Q: What surface of the target does this binder cover?

A: A mostly helical patch on a NIPSNAP domain-containing protein from Bacillaceae, where nonpolar side chains lie between glutamates and basic residues. The 94-residue minibinder lays its first two helices across it. All structures and outcomes here are computed, not measured.

Q: The target is: MNKITVLTEYKAEDGKKENVLSAIDELKEQIEALGGREVIIYEGVDQPGLFVEQFLLPNMQAYEKMKRIREEERIDFWQTFNSYILGGKKKINMWAFEKK

The starting binder is: GPENLVRKFRKVARIQLQFINRAAEEGDEELYEFLKENMKENIREVMNPASPEEKEYYKENKEELKEVIKELIELAEDVPEIVELLEELLEAYQ

The two are predicted to dock like this:
Amino acid sequence: MNKITVLTEYKAEDGKKENVLSAIDELKEQIEALGGREVIIYEGVDQPGLFVEQFLLPNMQAYEKMKRIREEERIDFWQTFNSYILGGKKKINMWAFEKK
Amino acid sequence: GPENLVRKFRKVARIQLQFINRAAEEGDEELYEFLKENMKENIREVMNPASPEEKEYYKENKEELKEVIKELIELAEDVPEIVELLEELLEAYQ
């Protein structure tokens, strides 16, 4: 079984770090609703306002669907959340990794 | 952190149903099936918890859990596969 480890990186827009922090609980719930598991959100220690999400998805198909849903913003939460991000959704970097 | 696993289950399930219903309204079959399968997996995880600690938590809080399941059955009335699995879950915690 080859679960996919997903890392997502972005920086909060100036003045919006508290919006991101206040949204973290719902962010985790929204990721879980899309199939994410073992969700951990990090903020950079030496780069305040830089965030990294780490979570598992069952396969690359689930990864591609997650990525598309967040980018298309058809779900209101993602439209709002992405508006907190410096450079918006285009500056949300997402990668899929397979554990070796 | 989820200090209340039953409340977390409720919150995630309600999010899933909201978007399942929206996907159905928009005729987005691919999104509908994706969300439906994710919700089914969440229900199965409550039915068969990963750890003895989680299993004990649901047993200790089974009255709140049963109320949540009944609520979700009403919200899922147009999604038969979800209703069936929720009814199976409710039976498991009688």

Each step edits the parent sequence, the best binder so far. Does I15V+E30P weaken the interaction?

A: Binder Ile15, in helix 1, rests on target Glu29, Gln30 and Ala33; binder Glu30, in helix 2, meets target Lys65. Yes, the predicted interaction is far weaker, with no reliable placement. Valine may underfill the site and proline may disrupt the helix, but their effects cannot be separated.

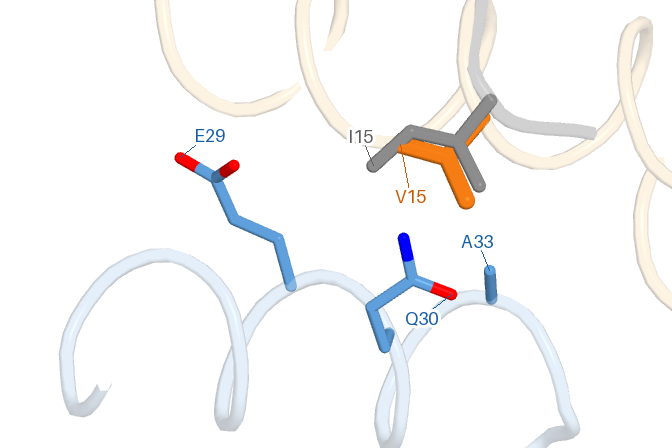
I15V beside target Glu29, Gln30 and Ala33, with the old side chain gray, the new orange and target residues blue. Dashes in these pictures mark polar contacts in a single prediction; the description keeps to bonds found in a majority of the models.

Q: Does K8N+E30L+N42I bind more tightly?

A: Binder Lys8 forms a salt bridge with target Glu32, Glu30 touches target Lys65, and Asn42 hydrogen-bonds to target Arg37. No, predicted binding is far looser. No convincing complex emerges, perhaps because several polar partnerships change together.

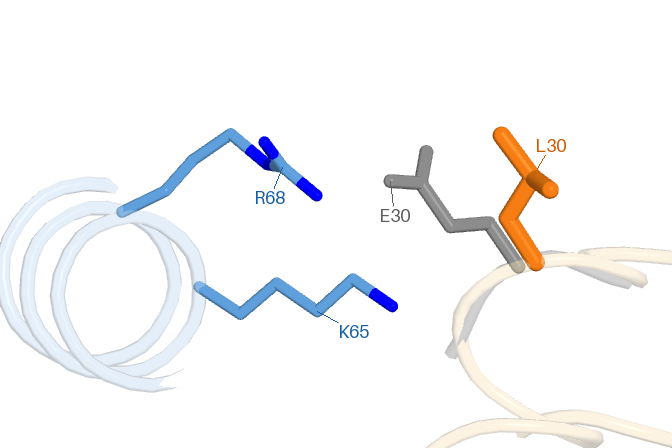
E30L, laid onto the parent sequence's pose, near target Lys65 and Arg68.

Q: Is F34E+E41I favourable?

A: In helix 2, Phe34 lies against target Ala62, Lys65 and Ile69, while Glu41 grazes target Arg37. No, it is predicted to be highly unfavourable, and the binder's position becomes uncertain. Charge probably suits the ring's nonpolar site poorly, though either edit could be responsible.

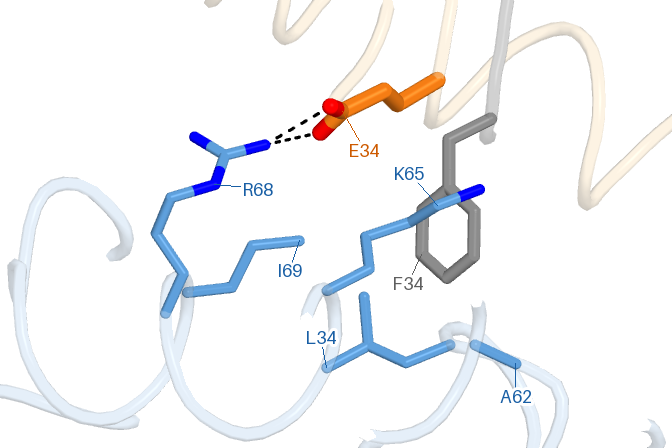
F34E among target Leu34, Ala62, Lys65, Arg68 and Ile69.

Q: Does D28N lose or gain affinity?

A: Asp28, in a binder loop, pairs with target Arg74. The variant loses predicted affinity. Asparagine holds no lasting contact; since it is similar in size, the missing charge is the likely cause.

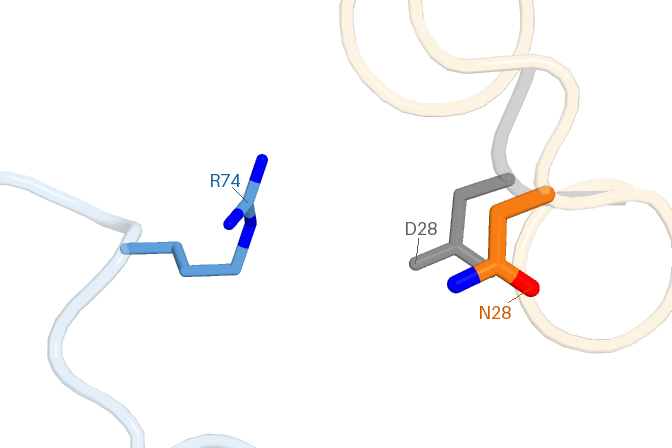
D28N beside target Arg74.

Q: Does Q16F improve binding?

A: Gln16, in helix 1, touches target Ala33 and hydrogen-bonds to its backbone. No, modelled binding is much worse, without a dependable arrangement. Phenylalanine cannot make that bond and may be too bulky.

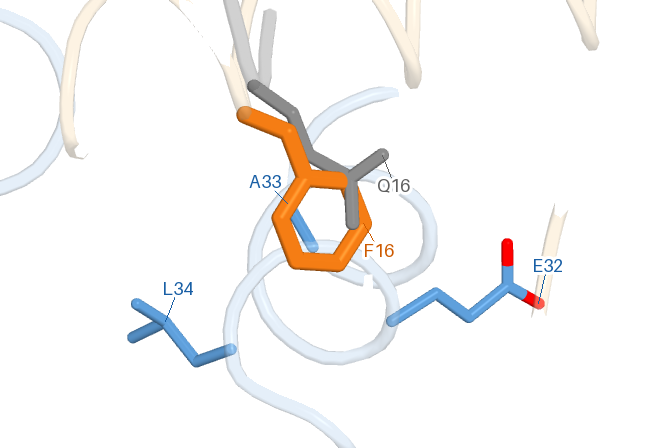
Q16F near target Glu32, Ala33 and Leu34.

Q: Suppose R22L+N42Y were present. Would the binder be poorer?

A: Binder Arg22 hydrogen-bonds to the backbone of target Arg74, and Asn42 to target Arg37. No, it is predicted to be better, and becomes the parent sequence. Leu22 leans on target Arg74, while Tyr42 only brushes target Arg37. Removing a positive charge beside an arginine may help, but neither edit is tested alone.

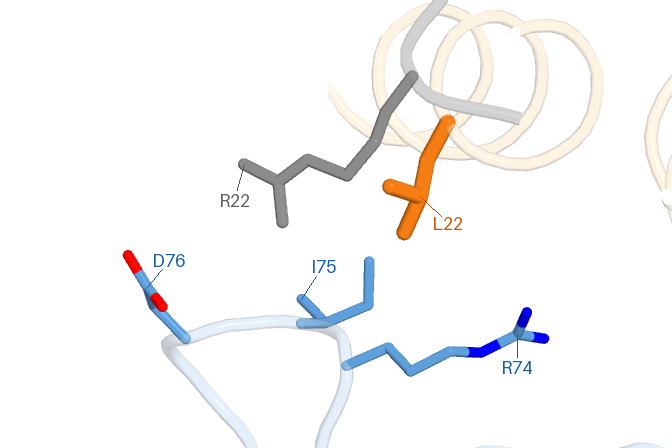
R22L beside target Arg74, Ile75 and Asp76.

Q: Does R14K weaken the interaction?

A: Arg14, in helix 1, has no regular target partner. No, the computed interaction is essentially unaffected. Lysine keeps the charge and likewise finds no partner, and the edit is not retained.

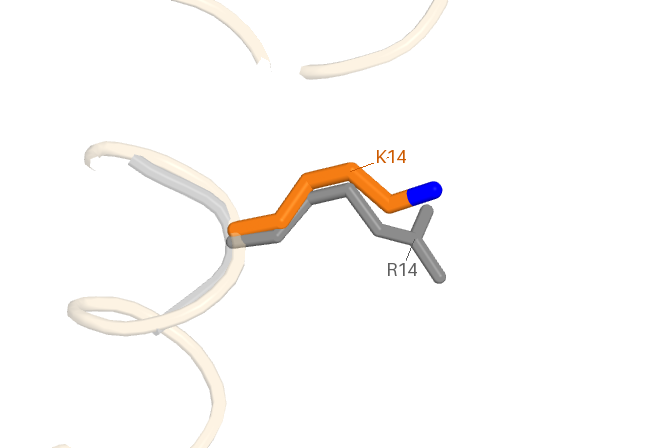
R14K, with no target residue close enough to draw.

Q: Does K8H+K11Y bind more tightly than the parent sequence?

A: In helix 1, Lys8 and Lys11 form salt bridges with target Glu32 and Glu29, respectively. No, it is expected to bind much less tightly. His8 hydrogen-bonds to target Glu32 and Tyr11 touches target Glu29, but both bridges vanish, as does the one from binder Asp28 to target Arg74. Lost charge pairing plausibly explains the drop.

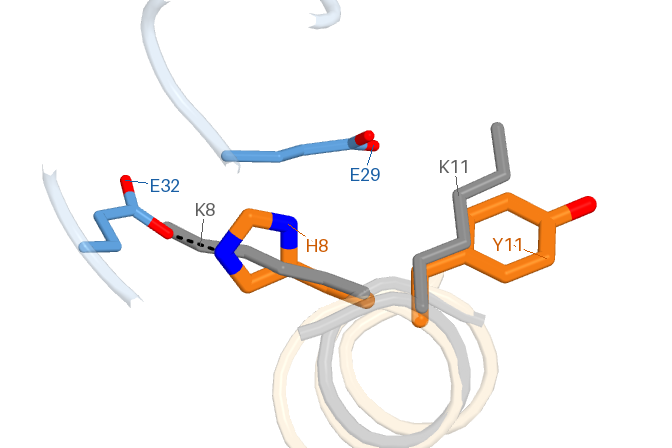
K8H+K11Y facing target Glu29 and Glu32.

Q: Is F19Y a favourable edit?

A: Phe19, in helix 1, nestles against target Leu34 and Ile75. Yes, it is predicted to be favourable, and is carried forward. Tyr19 keeps those contacts, adds target Ala33 and Ile69, and hydrogen-bonds to target Gln30 and Trp78, although binder Leu22 leaves target Arg74. The hydroxyl apparently reaches polar partners while the ring fills the nonpolar site.

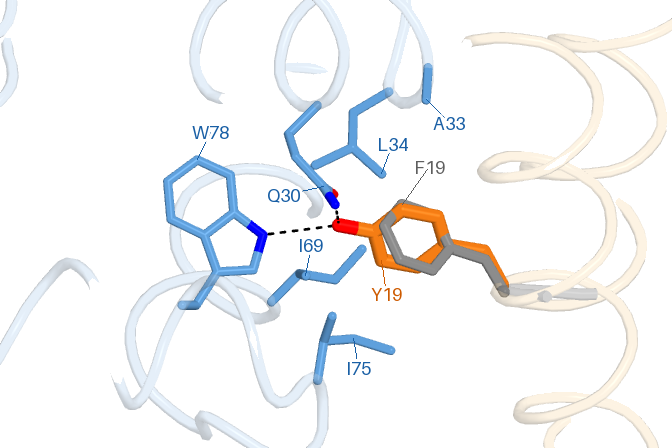
F19Y among target Gln30, Ala33, Leu34, Ile69, Ile75 and Trp78.

Q: Does K55L gain or lose affinity?

A: Lys55, in helix 3, makes no persistent target contact. Neither gain nor loss is predicted. Leucine also stays out of the interface, and the parent sequence stands.

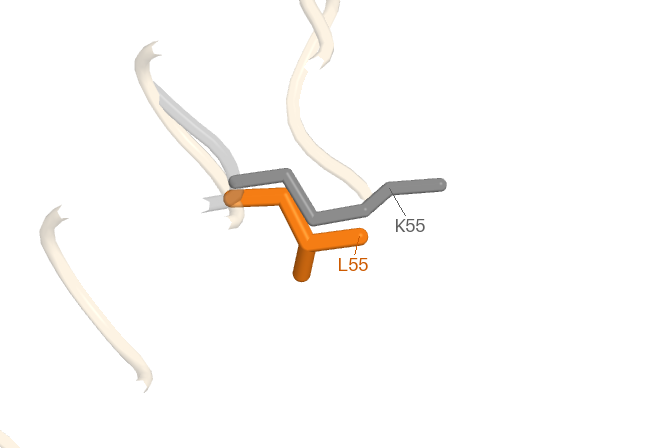
K55L, with no target residue near enough to show.

Q: Does N4G+K8H improve binding?

A: Binder Asn4 sits in a loop without a stable target partner; Lys8 pairs with target Glu32. No, the prediction is roughly neutral, so neither edit stays. Gly4 remains unengaged, and His8 hydrogen-bonds to target Glu32. Histidine thus seems tolerable, casting suspicion on K11Y in the earlier pair.

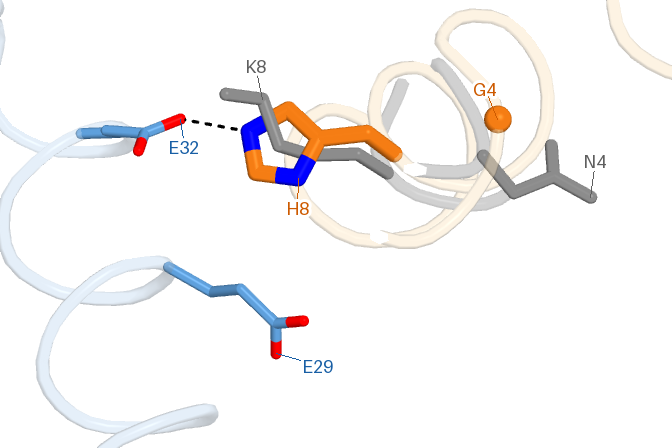
N4G+K8H, shown with target Glu29 and Glu32.

Q: With Q16L, would the binder be poorer?

A: Binder Gln16 bonds to the backbone of target Ala33. Yes, predicted binding is poorer. Leu16 still touches that alanine, but binder Asn38 now makes the backbone bond; Tyr19 loses target Ala33, and Leu22 loses target Ile75. Both nonpolar replacements fare worse, suggesting that glutamine's amide matters.

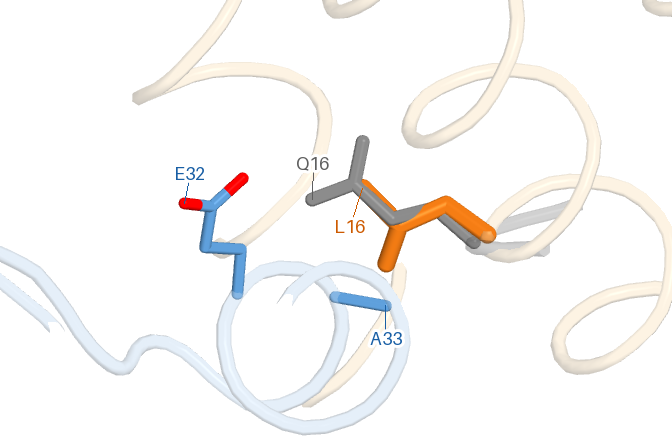
Q16L beside target Glu32 and Ala33.

Q: Does K8H+L35I+L75E weaken the interaction?

A: Binder Lys8 bridges to target Glu32, Leu35 in helix 2 skims target Leu34, and Leu75 in helix 3 has no consistent target contact. No, the modelled interaction tightens, making this the parent sequence. His8 both hydrogen-bonds to and rests against target Glu32, Ile35 grazes target Ala33 and Leu34, and Glu75 stays unengaged.

Elsewhere, binder Gln18, Leu22 and Glu30 gain contacts with target Ile75, Arg74 and Arg68, respectively, the last a salt bridge. Binder Tyr19 loses its bond to target Gln30 and its contact with target Ala33, and Leu22 leaves target Ile75. The interface may be resettling, but no single edit can take the credit.

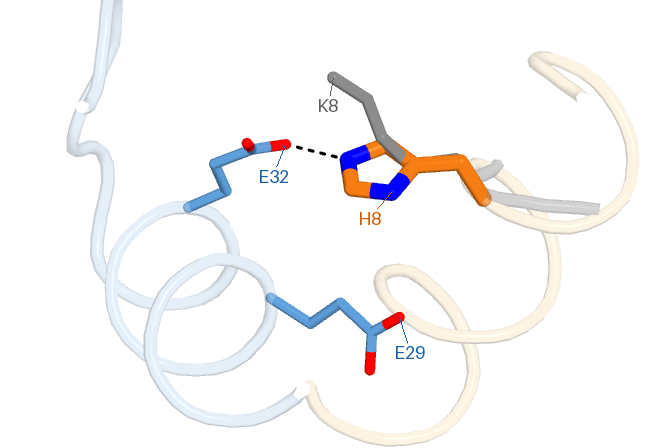
K8H near target Glu29 and Glu32.

Q: Does K11R+N21K bind more tightly?

A: In helix 1, Lys11 touches and bridges to target Glu29, while Asn21 lacks a firm target contact. No, predicted binding is about as tight, and the parent sequence stays. Arg11 preserves both interactions and Lys21 adds none, so either positive side chain seems to serve at position 11.

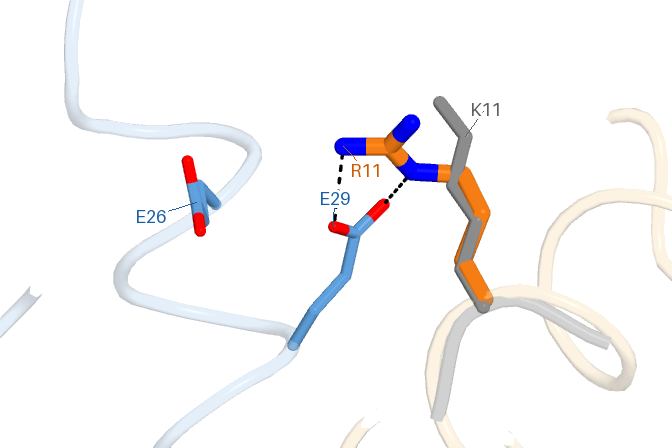
K11R near target Glu26 and Glu29.

Q: Is L22Q+F34I favourable?

A: Binder Leu22 rests on target Arg74, and Phe34 spans target Ala62, Lys65 and Ile69. No, the prediction is strongly unfavourable. Gln22 bonds to the backbone of target Arg74, while Ile34 misses target Ala62. Binder Tyr19 trades target Leu34 and Ile69 for target Gln30, Gln18 loses target Ile75, and Glu30 gains a bridge to target Arg74. The new polar contacts seemingly cannot replace the lost nonpolar packing, though neither edit is isolated.

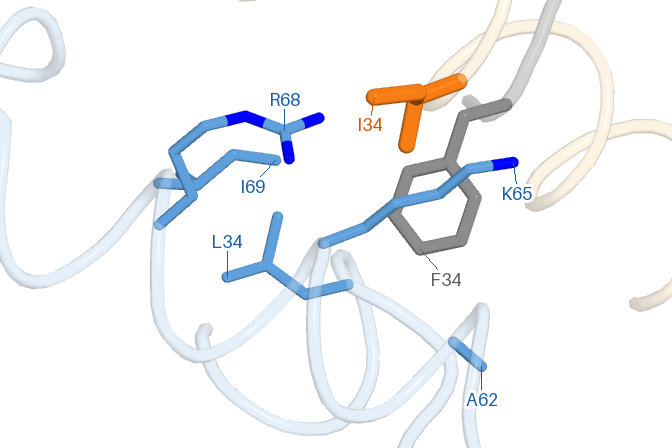
F34I among target Leu34, Ala62, Lys65, Arg68 and Ile69.

Q: Does Q18M+Y19F lose or gain affinity?

A: Binder Gln18 touches target Ile75; Tyr19 lies against target Leu34, Ile69 and Ile75 and hydrogen-bonds to target Trp78. Predicted affinity falls. Both replacements keep the packing, but the hydrogen bond disappears. That fits the earlier benefit of the hydroxyl, although Met18 may contribute.

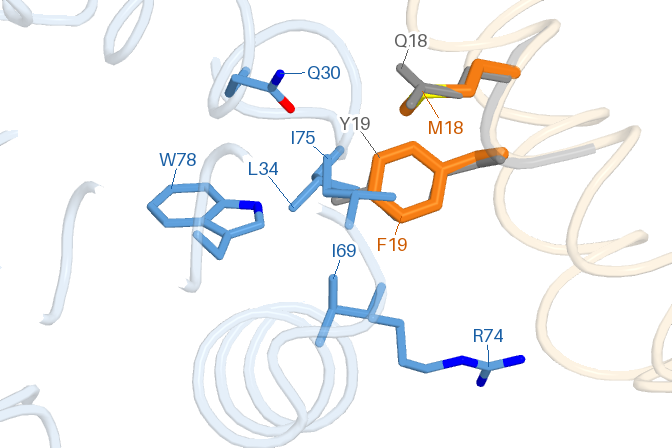
Q18M+Y19F among target Gln30, Leu34, Ile69, Arg74, Ile75 and Trp78.

Q: Which design is best overall?

A: The one carrying K8H+F19Y+R22L+L35I+N42Y+L75E, predicted to bind far better than the start, with a confidently modelled interface: GPENLVRHFRKVARIQLQYINLAAEEGDEELYEFIKENMKEYIREVMNPASPEEKEYYKENKEELKEVIKELIEEAEDVPEIVELLEELLEAYQ

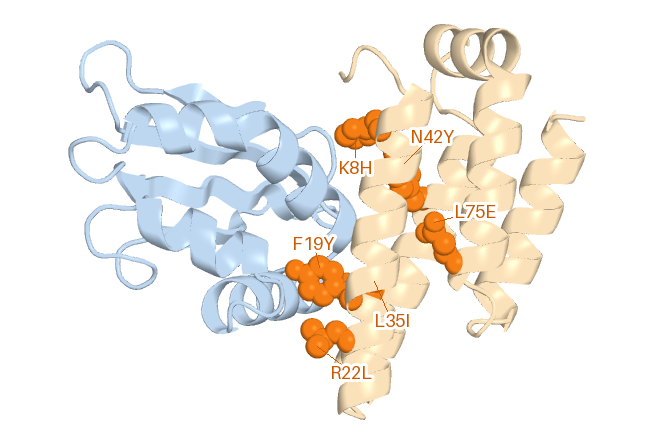
The final complex, with the target pale blue, the binder pale orange and side chains that differ from the start as orange spheres.

Q: What does this target want from a binder?

A: The predictions favour two aromatic binder residues: Tyr19, covering the nonpolar centre and bonding to target Trp78, and Phe34, against target Ala62, Lys65 and Ile69. Around target Ala33, the favoured design keeps nonpolar Val12 and Ile15 and the amide of Gln16.

At the edges, the predictions favour complementary charges: lysine or arginine at binder position 11 for target Glu29, and Asp28 for target Arg74. Binder Glu26, Glu30 and Glu45 also pair with basic target residues. Lysine or histidine suits position 8, and leucine fits at 22.

They disfavour neutralising binder Asp28 or making Gln16 nonpolar. Judging only from combined edits, they also argue against losing the ring at 34 or the charge at 11, and against proline in helix 2.